The target is a collagen-like protein from the bacterium Pontibacter, and the stretch used here may be only one domain of it. The binder is a nanobody, a small single-domain antibody fragment, and its residues are numbered straight along the chain. No affinity was ever measured here: the structures and the verdicts on binding are all computed predictions.

Target sequence: MKKILQFILVLAVALGQVSCEGDEGPEGPPGPTGAQGPVGPTGPQGEPGESGAAQVYEFPADFEQDDDGLYSIYINFTANEIEAAESDVVLVYRFRGAYTDDNDTDILLWSPLPETVLLPQNRIFQYSFLHSLAEVLVYIDSQFDLATLSAEDLARYTTNQGFRIVVIPGDFMDGGRTSGPPVDFKNYADVADFFKLTEASVQKIDLK

Starting nanobody: EVQLVESGGGLVQAGGSLRLSCVASGIKLHDGELAWYRQPPGNERDWVATIYKDDTKYADSVKGRFTVSRDNAKNTLYLQMNSLEPEDTATYYCWDELLEIWGQGTLVTVSS

Structure prediction before any mutation:
Amino acid sequence: MKKILQFILVLAVALGQVSCEGDEGPEGPPGPTGAQGPVGPTGPQGEPGESGAAQVYEFPADFEQDDDGLYSIYINFTANEIEAAESDVVLVYRFRGAYTDDNDTDILLWSPLPETVLLPQNRIFQYSFLHSLAEVLVYIDSQFDLATLSAEDLARYTTNQGFRIVVIPGDFMDGGRTSGPPVDFKNYADVADFFKLTEASVQKIDLK
Amino acid sequence: EVQLVESGGGLVQAGGSLRLSCVASGIKLHDGELAWYRQPPGNERDWVATIYKDDTKYADSVKGRFTVSRDNAKNTLYLQMNSLEPEDTATYYCWDELLEIWGQGTLVTVSS
């Protein structure tokens, strides 16, 4: 019965902030340039617009390798009935796994993208995403050739992955005179609590 | 509160064996990634062994001598260390990759 933890067969995770520069290690191959995820704009004042509630879309996916060797997942909004306006914030989370606490409560863990993976021998790759008004591209930015992984490790990181795309209406970014998001987007549980996203409100989709 | 507590370290002569234990509390041990690392005196923490589901991997320096295993009924990750060498002297830590937590470590000293 509680196999859903291990196995949200349609299960997924993600974060909406675009990649940031900094003292970060090497970047992988160029992906599509995406819009910067808006963070902390002064929100409109006055009447809320016609924006809806925050939405969560969950899907399983395999990364596909293109002719240049890039592992990616392409998510077209229209084809998948995902609605996002220009002012909306798009966040992407990857399913990390689940554990059971001492109260027999099953807890699902979602990592925000970008998510850095450290492997032995100083090997690093990152799950990243970009988005436009029409699509999300999730991709692997790797310092090393992923083909050097064993078949089992490559499959572990590139197949049967779970993602959640969270679309937050732009008027929720109205923080008065204080810039910044209303909640730490790195913590999925806090995002879900703030935006009233329950497991029942998650829209599970099969990518088209 | 989730904790990992290592035990079983101590002083052993070269060629000997030890079994380290890492007991989890606050959670049931999952079948995600669990690992052993070690920090030799004055050096950086080095990867030793990983278990992920039923798949095990080992650093080249310990392959064939060390065995990682888990016992979910005892909520414990083990490291069986055989044919110990002085170069195995280190503080050994367990690592839960899913929760990103470390244990406090157990010291292993291998005398020549």

The site lies mostly on target strands running from Arg96 to Asn122, with a helix contributing Asp153, Arg156 and Tyr157. It mixes three kinds of surface. Tyr99, Leu109, Leu118 and Pro120 offer greasy patches; Asp101, Asp102, Asp104 and Asp153 carry negative charge; Arg96 and Arg156 carry positive charge. The nanobody meets them with its three binding loops (CDR1, CDR2 and CDR3) and a few framework residues.

Each mutant below was built on the working design, the best version so far. A mutant replaced it only if it was predicted to bind better.

## Trial 1: G26R + I27L + L98I

Two swaps fell in CDR1 and one in CDR3. Gly26 formed backbone hydrogen bonds with target Asp102, Ile27 packed against Tyr99, and Leu98 nestled among Arg96, Gly97, Tyr99 and Leu109.

Predicted binding with G26R + I27L + L98I worsened sharply, and the working design stayed unchanged. The nanobody settled differently, and Arg26 made only slight contact with Asp101 and Asp102. Leu27 kept Tyr99, while Ile98 held Gly97 and Leu109 and gained a backbone hydrogen bond to Arg96. Perhaps a bulky arginine did not fit where glycine, with no side chain, had come in close.

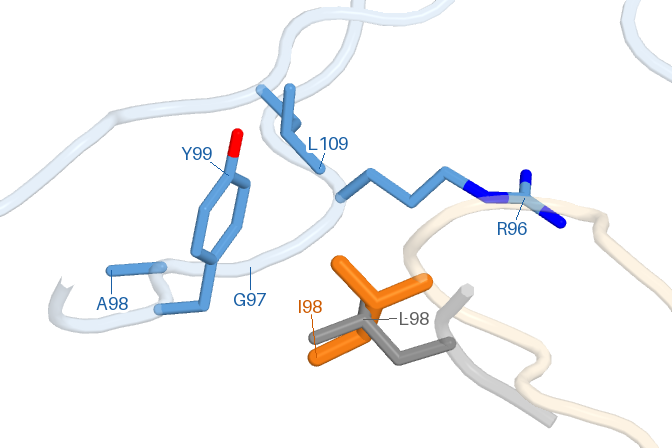
Close-up of L98I, with the old side chain in gray, the new one in orange and target residues Arg96, Gly97, Ala98, Tyr99 and Leu109 in blue. Dashes in these pictures mark polar contacts in a single prediction; the text goes by what most predictions agree on, which may be fewer bonds.

## Trial 2: D31Y + E33R

Both swaps were in CDR1. Asp31 had no steady contact with the target, whereas Glu33 packed on Arg156 and paired with it in a salt bridge.

In this model, D31Y + E33R appeared to leave the binder far worse at binding the target. Arg33 only grazed target Gly31, and Tyr31 found no lasting partner. The binder moved, giving Lys57 a salt bridge with Glu152 and Glu97 one with Arg156, but Trp47 left Pro120 and Tyr52 left Arg156. A likely factor is charge: an arginine at position 33 would repel Arg156 where glutamate had attracted it.

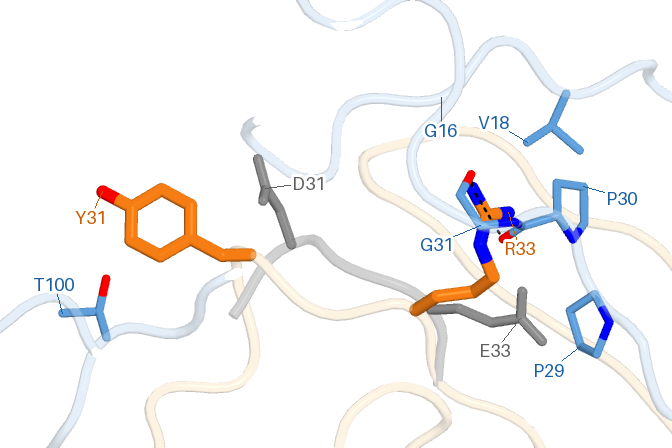
Close-up of E33R and D31Y, with the old binder laid onto the new pose, near target residues Gly16, Val18, Pro29, Pro30, Gly31 and Thr100.

## Trial 3: H30S + D31N + K53E

His30 in CDR1 lightly brushed target Ala98 and Tyr99. Asp31, also in CDR1, and Lys53 in CDR2 had no steady target contacts.

Under H30S + D31N + K53E, the predicted affinity of this binder moved downward. None of the three new residues made a steady contact, and the binder's placement shifted. K53E turned a positive charge negative, which may sit poorly with a site rich in aspartates, but the contacts themselves do not explain the loss.

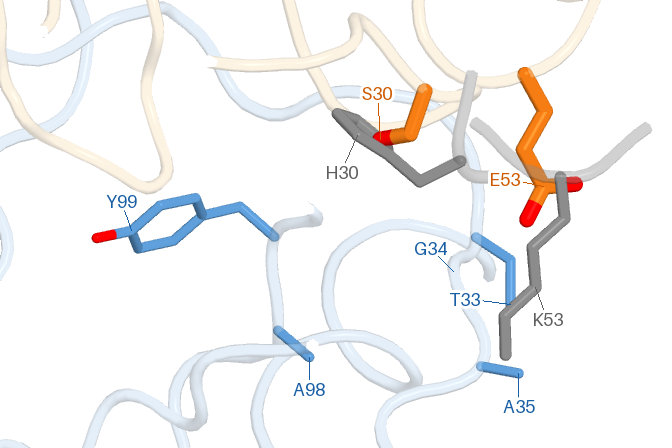
Close-up of K53E and H30S near target residues Thr33, Gly34, Ala35, Ala98 and Tyr99.

## Trial 4: H30A + D31T + E33V

This mutant changed three CDR1 positions. His30 had its light touch on Ala98 and Tyr99, Asp31 had no steady partner, and Glu33 held its salt bridge with Arg156.

Modelled binding with H30A + D31T + E33V worsened by a wide margin. All three new side chains lacked steady contacts. Leu98 picked up Ala98 as the binder shifted, yet Trp47 lost Pro120 and Tyr52 lost Arg156. Valine has no charge to offer Arg156, which may account for part of the drop.

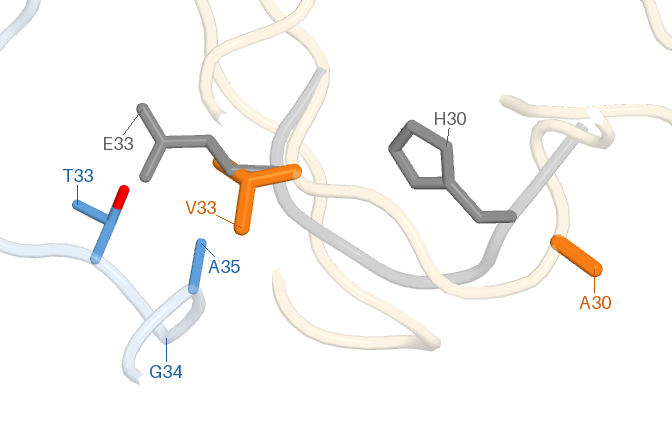
Close-up of E33V and H30A, with the old binder laid onto the new pose, near target residues Thr33, Gly34 and Ala35.

## Trial 5: K28P + L99I

Lys28 in CDR1 was well anchored: it shared a backbone-to-backbone hydrogen bond with target Thr100, packed on that residue and formed a salt bridge with Asp104. Leu99 in CDR3 packed on Tyr99.

In this model, K28P + L99I appeared to leave the binder far worse at binding the target. The predicted placement was too uncertain to read new contacts from it. Proline carries no charge to pair with Asp104, which plausibly contributed, though L99I was changed at the same time.

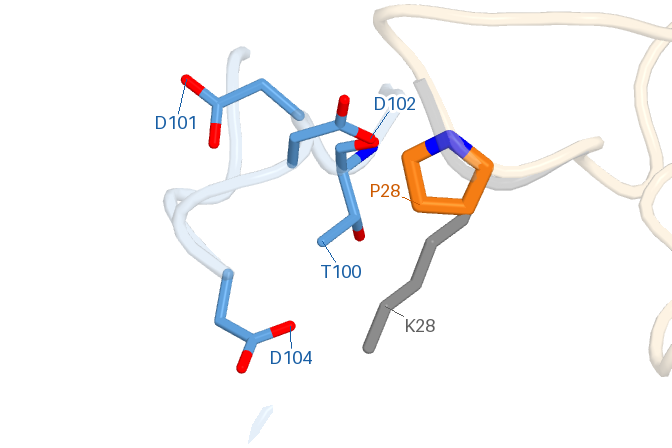
Close-up of K28P, with the mutant laid onto the earlier design's pose, near target residues Thr100, Asp101, Asp102 and Asp104.

## Trial 6: Y52F + D55Y + L98F

In CDR2, Tyr52 packed on Arg156, and Asp55 sat uncomfortably close to the like-charged Asp153. In CDR3, Leu98 packed on Arg96, Gly97, Tyr99 and Leu109.

Under Y52F + D55Y + L98F, the affinity of this binder was predicted to move steeply downward. No trustworthy arrangement emerged, so the fate of each contact is unknown. Phenylalanine is larger than leucine and may have crowded the spot at 98. Removing the negative charge at 55 was not enough to rescue the combination.

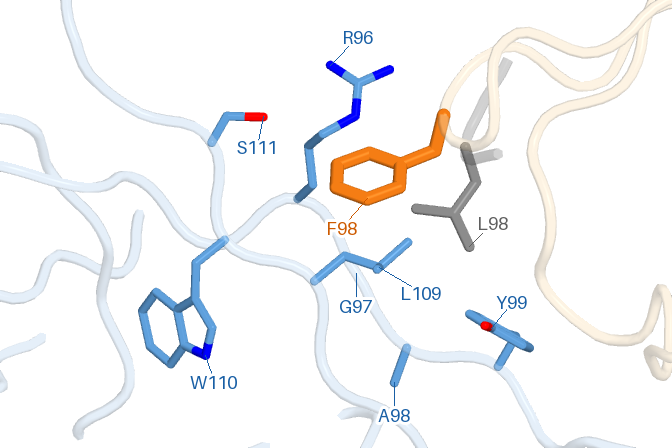
Close-up of L98F, with the mutant laid onto the earlier design's pose, near target residues Arg96, Gly97, Ala98, Tyr99, Leu109, Trp110 and Ser111.

## Trial 7: I27L + L29P

Both swaps were in CDR1. Ile27 packed on target Tyr99, while Leu29 touched nothing steadily.

Predicted binding with I27L + L29P improved, so both swaps were carried forward. Leu27 kept its packing on Tyr99 and added a backbone hydrogen bond to Asp102, while Pro29 still had no steady contact. The binder also shifted a little on the site. Proline stiffens a backbone, so it may have helped CDR1 hold a useful shape, but this mutant cannot separate the two swaps.

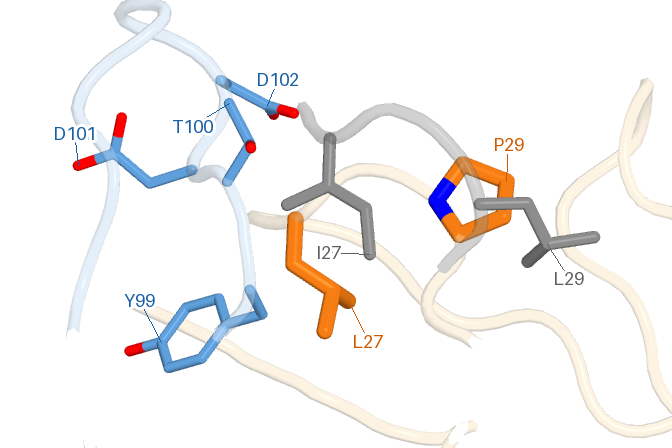
Close-up of I27L and L29P near target residues Tyr99, Thr100, Asp101 and Asp102.

## Trial 8: L27H + L98W

Leu27 now had Tyr99 and its backbone bond to Asp102. Leu98 packed on Arg96, Gly97 and Leu109.

In this model, L27H + L98W appeared to leave the binder worse at binding the target. Yet His27 kept both of the old contacts, and Trp98 added packing on Ala98 and a side-chain hydrogen bond to the backbone of Arg96. Leu99 also reached Leu109. The contacts do not explain the decline; the cost of fitting a much larger side chain at 98 is one possibility.

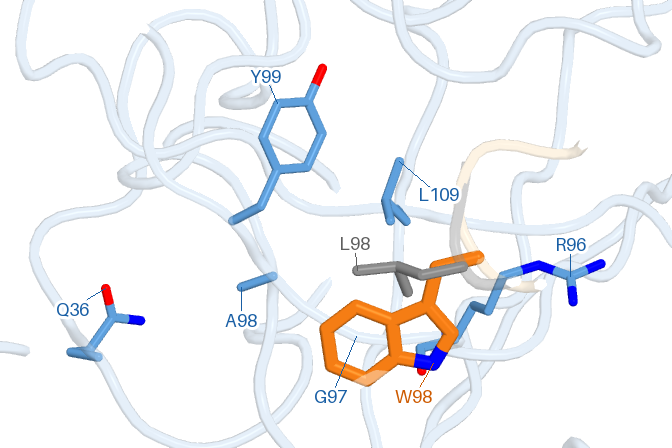
Close-up of L98W near target residues Gln36, Arg96, Gly97, Ala98, Tyr99 and Leu109.

## Trial 9: D31T + E97D + E100Q

Asp31 in CDR1 still had no steady partner. In CDR3, Glu97 and Glu100 both formed salt bridges with target Arg96; Glu97 also made a backbone hydrogen bond to it, and Glu100 packed on it.

Under D31T + E97D + E100Q, the predicted affinity of this binder moved upward, and all three swaps joined the working design. Asp97 now paired with Arg156 instead. Gln100 stayed packed on Arg96 and its side chain formed a hydrogen bond to the backbone of Thr116. In the framework, Val2 met Tyr99, and both Asp46 and Trp47 formed hydrogen bonds to Asn122. Asp55 was also no longer crowding the like-charged Glu152. These broader contacts plausibly helped, though no single swap can claim the gain.

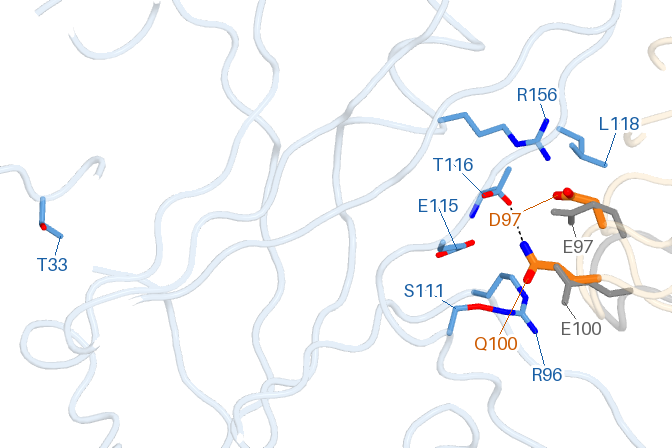
Close-up of E97D and E100Q near target residues Thr33, Arg96, Ser111, Glu115, Thr116, Leu118 and Arg156.

## Trial 10: G26I + Y52G + L98N

Gly26 now made only light contact with Tyr99, Asp101 and Asp102. Tyr52 packed on Arg156, and Leu98 combined packing on Gly97 and Leu109 with a backbone hydrogen bond to Arg96.

Modelled binding with G26I + Y52G + L98N worsened greatly. The prediction gave no dependable view of the new interface. Glycine at 52 has no side chain to cover Arg156, and asparagine is a polar substitute for a greasy leucine, so lost packing is a reasonable suspect.

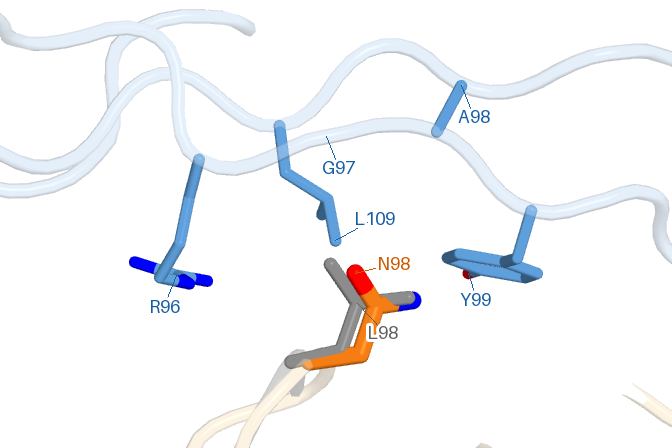
Close-up of L98N, with the mutant laid onto the earlier design's pose, near target residues Arg96, Gly97, Ala98, Tyr99 and Leu109.

## Trial 11: K28S + D97R

Lys28 still held Thr100 and its salt bridge with Asp104. Asp97 in CDR3 had its newer salt bridge with Arg156.

In this model, K28S + D97R appeared to leave the binder far worse at binding the target. Where the mutant would sit remained unclear. Charge offers a simple explanation: serine cannot pair with Asp104, and an arginine at 97 would repel Arg156.

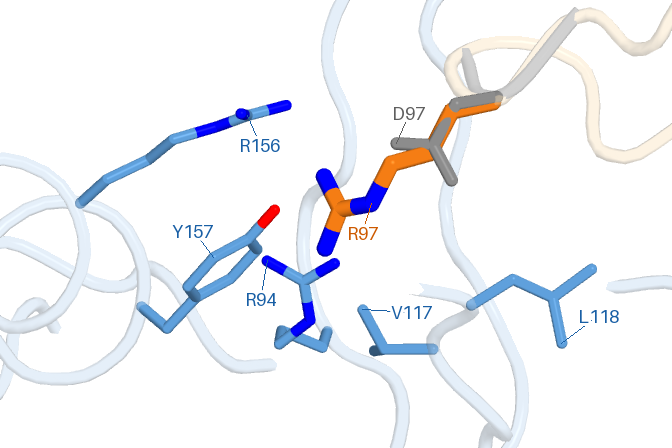
Close-up of D97R, with the mutant laid onto the earlier design's pose, near target residues Arg94, Val117, Leu118, Arg156 and Tyr157.

## Trial 12: L27T + L99A

Both old residues were greasy leucines. Leu27 packed on Tyr99, and Leu99 packed on Tyr99 and Leu109.

Under L27T + L99A, the affinity of this binder was predicted to fall a long way. Thr27 still packed on Tyr99, but Ala99 only skimmed Arg96 and Leu109. The binder shifted, and Gly26 regained a backbone hydrogen bond to Asp102. Alanine is much smaller than leucine, so it probably left the greasy patch poorly covered.

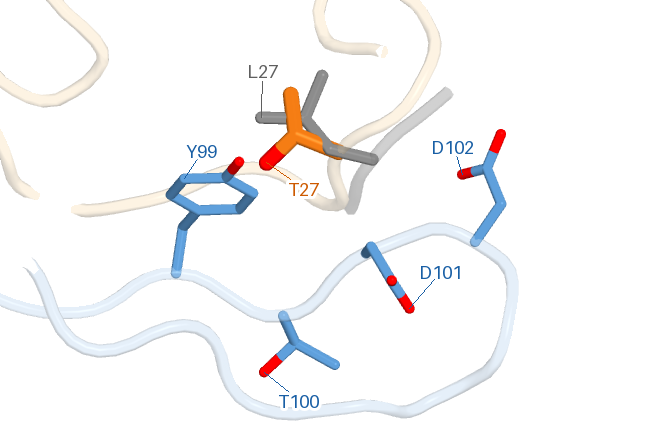
Close-up of L27T, with the old binder laid onto the new pose, near target residues Tyr99, Thr100, Asp101 and Asp102.

## Trial 13: Y52I + D97S + L98Q

Tyr52 packed on Arg156, and Asp97 paired with the same arginine. Leu98 packed on Gly97 and Leu109 while its backbone bonded to Arg96.

Predicted binding with Y52I + D97S + L98Q worsened. Ile52 had only a faint touch on Arg156, and Ser97 slightly contacted Arg96. Gln98 kept the backbone hydrogen bond and its side chain added one to the backbone of Ala98, but its packing disappeared. The weaker hold on Arg156, with no negative charge left at 97, may be part of the reason.

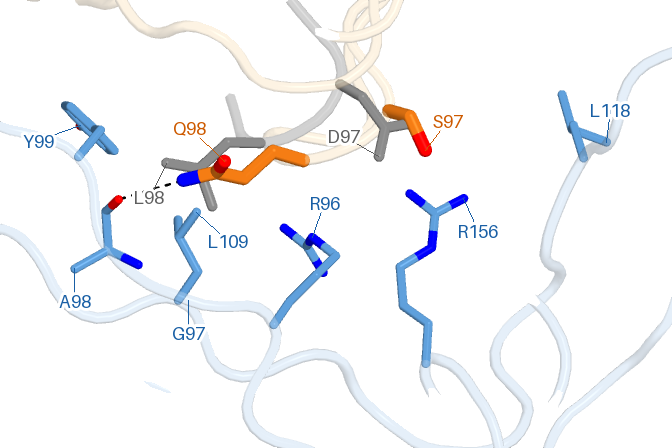
Close-up of L98Q and D97S near target residues Arg96, Gly97, Ala98, Tyr99, Leu109, Leu118 and Arg156.

## Trial 14: Y52W + K57R

These CDR2 swaps kept the general character of each residue. Tyr52 packed on Arg156, while Lys57 packed on Pro120 and formed a salt bridge with Asp153.

In this model, Y52W + K57R appeared to leave the binder worse at binding the target. Trp52 still packed on Arg156 and Arg57 still paired with Asp153, but the packing on Pro120 was gone. The binder shifted, and Asp46 lost Asn122. The larger side chains may have forced that adjustment.

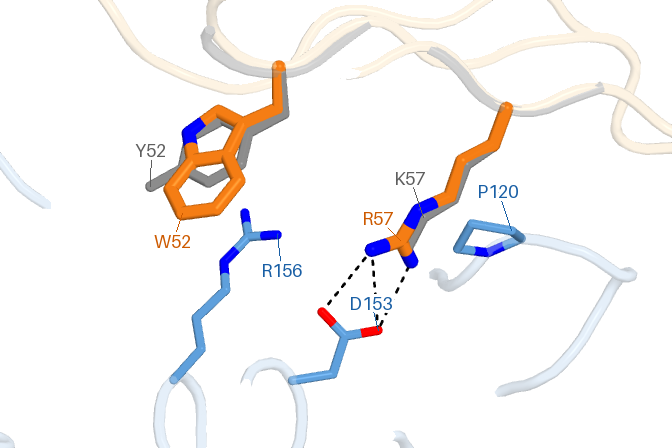
Close-up of K57R and Y52W, with the old binder laid onto the new pose, near target residues Pro120, Asp153 and Arg156.

## Trial 15: K28R + E33S + L99Q

Lys28 held Thr100 and Asp104, Glu33 paired with Arg156, and Leu99 packed on Tyr99 and Leu109.

Under K28R + E33S + L99Q, the predicted affinity of this binder moved sharply downward. The new interface could not be resolved with any confidence. Arginine preserved the positive charge at 28, so charge there cannot be the whole story. Serine removed the negative charge facing Arg156, and glutamine put a polar group against a greasy patch; either could have hurt.

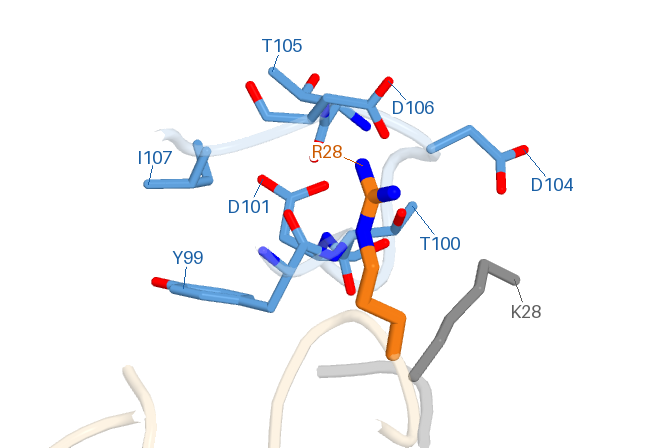
Close-up of K28R, with the mutant laid onto the earlier design's pose, near target residues Tyr99, Thr100, Asp101, Asp104, Thr105, Asp106 and Ile107.

## Trial 16: L27I + L99V

The first swap restored the starting residue at 27, where leucine packed on Tyr99. The second trimmed Leu99, which packed on Tyr99 and Leu109.

Predicted binding with L27I + L99V held at about the same level, so the working design kept both leucines. Ile27 and Val99 each packed on Tyr99, although contact between 99 and Leu109 was lost. Both replacements were still greasy, which probably helped preserve the fit.

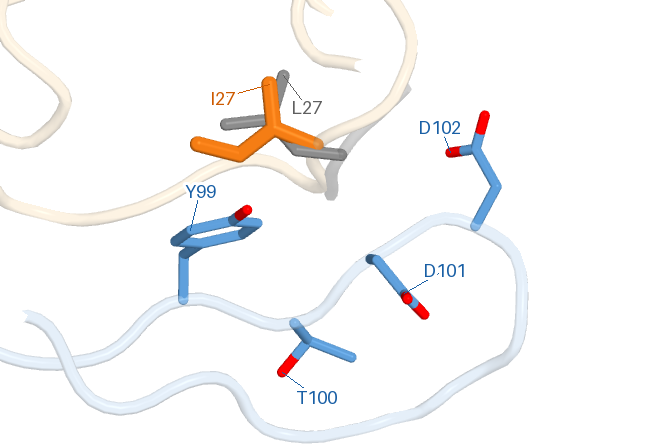
Close-up of L27I near target residues Tyr99, Thr100, Asp101 and Asp102.

## Trial 17: Y52F + L98I + L99F

Tyr52 packed on Arg156, Leu98 on Gly97 and Leu109, and Leu99 on Tyr99 and Leu109. Leu98 also had its backbone hydrogen bond to Arg96.

In this model, Y52F + L98I + L99F appeared to leave the binder far worse at binding the target. Its placement was too doubtful to interpret. All three replacements were greasy, so that quality alone was evidently not enough; the larger phenylalanine at 99 may have fitted badly.

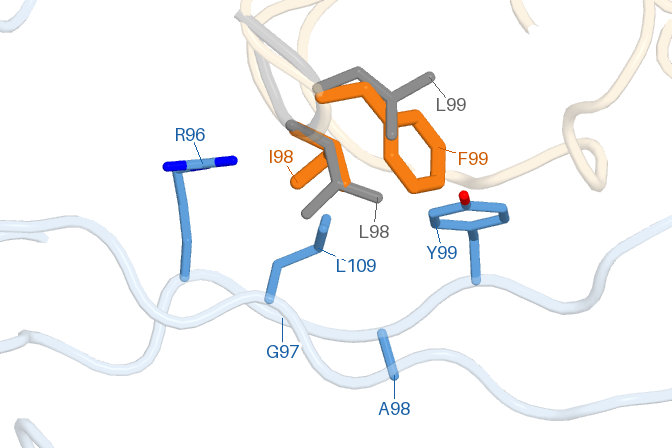
Close-up of L98I and L99F, with the mutant laid onto the earlier design's pose, near target residues Arg96, Gly97, Ala98, Tyr99 and Leu109.

## Trial 18: T50D + K57R + L98V

Thr50 in CDR2 lightly touched Pro120. Lys57 packed on Pro120 and paired with Asp153, and Leu98 had its packing and backbone bond in CDR3.

Under T50D + K57R + L98V, the affinity of this binder was predicted to drop heavily. Asp50 gained a salt bridge with Arg156. Arg57 kept Asp153 and added Tyr157, but also crowded the like-charged Arg156. Val98 packed on Arg96 and Leu109 without the old backbone bond. As the binder shifted, Val2 lost Tyr99, Asp46 lost Asn122 and Trp47 lost Gln121. Those losses, along with the charge clash, may have outweighed the new contacts.

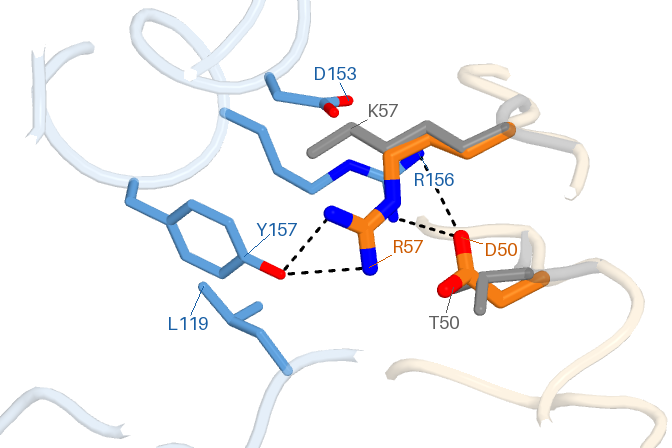
Close-up of K57R and T50D, with the old binder laid onto the new pose, near target residues Leu119, Asp153, Arg156 and Tyr157.

## The final design

The best design was the working design from trial 9, carrying I27L + L29P + D31T + E97D + E100Q. It was predicted to bind far better than the starting nanobody, with a confidently modelled interface.

Final nanobody: EVQLVESGGGLVQAGGSLRLSCVASGLKPHTGELAWYRQPPGNERDWVATIYKDDTKYADSVKGRFTVSRDNAKNTLYLQMNSLEPEDTATYYCWDDLLQIWGQGTLVTVSS

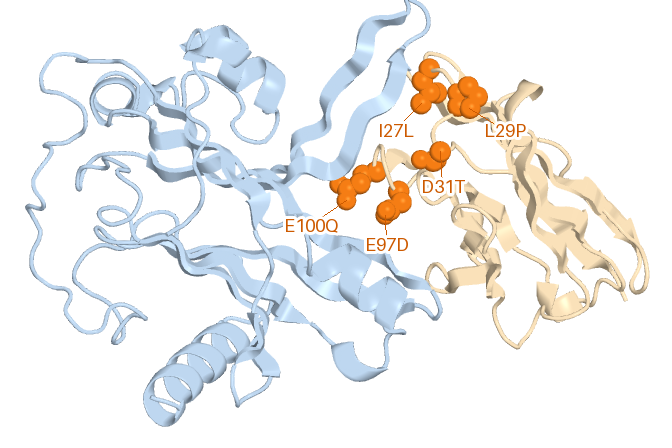
The whole final complex, with the target in pale blue, the binder in pale orange and the side chains that differ from the start shown as orange spheres.

## What this target wants from a binder

The predictions favor a greasy center with matched charges around it. At 98, leucine was never bettered: isoleucine, valine, phenylalanine, tryptophan, asparagine and glutamine all appeared in losing mutants, always with other swaps. Position 99 favors a mid-sized greasy residue. Leucine served well and valine was tolerated, while alanine, glutamine and phenylalanine sat in heavy losses. Isoleucine did too, but alongside K28P. At 27, leucine and isoleucine looked nearly interchangeable against Tyr99.

Target Arg156 calls for negative charge, supplied by Glu33 and Asp97. Every replacement of Glu33 came with a large predicted loss, and arginine or serine at 97 also accompanied declines. Tyr52 adds packing on the same arginine, and none of its replacements helped, even tryptophan, which kept that contact.

On the acidic side, Lys28 faces Asp104 and Lys57 faces Asp153. Lysine is the safer choice at both, since even arginine appeared only in losing combinations. Gly26 is best left small, as arginine and isoleucine there both came with large losses. Pro29, Thr31 and Gln100 belong to winning combinations, but their separate contributions remain unknown.

The predictions therefore advise against placing positive charge beside Arg156, polar groups against the Tyr99 and Leu109 patch, or extra bulk at 98. They also warn against counting contacts alone: some mutants gained new ones and were still predicted to bind worse.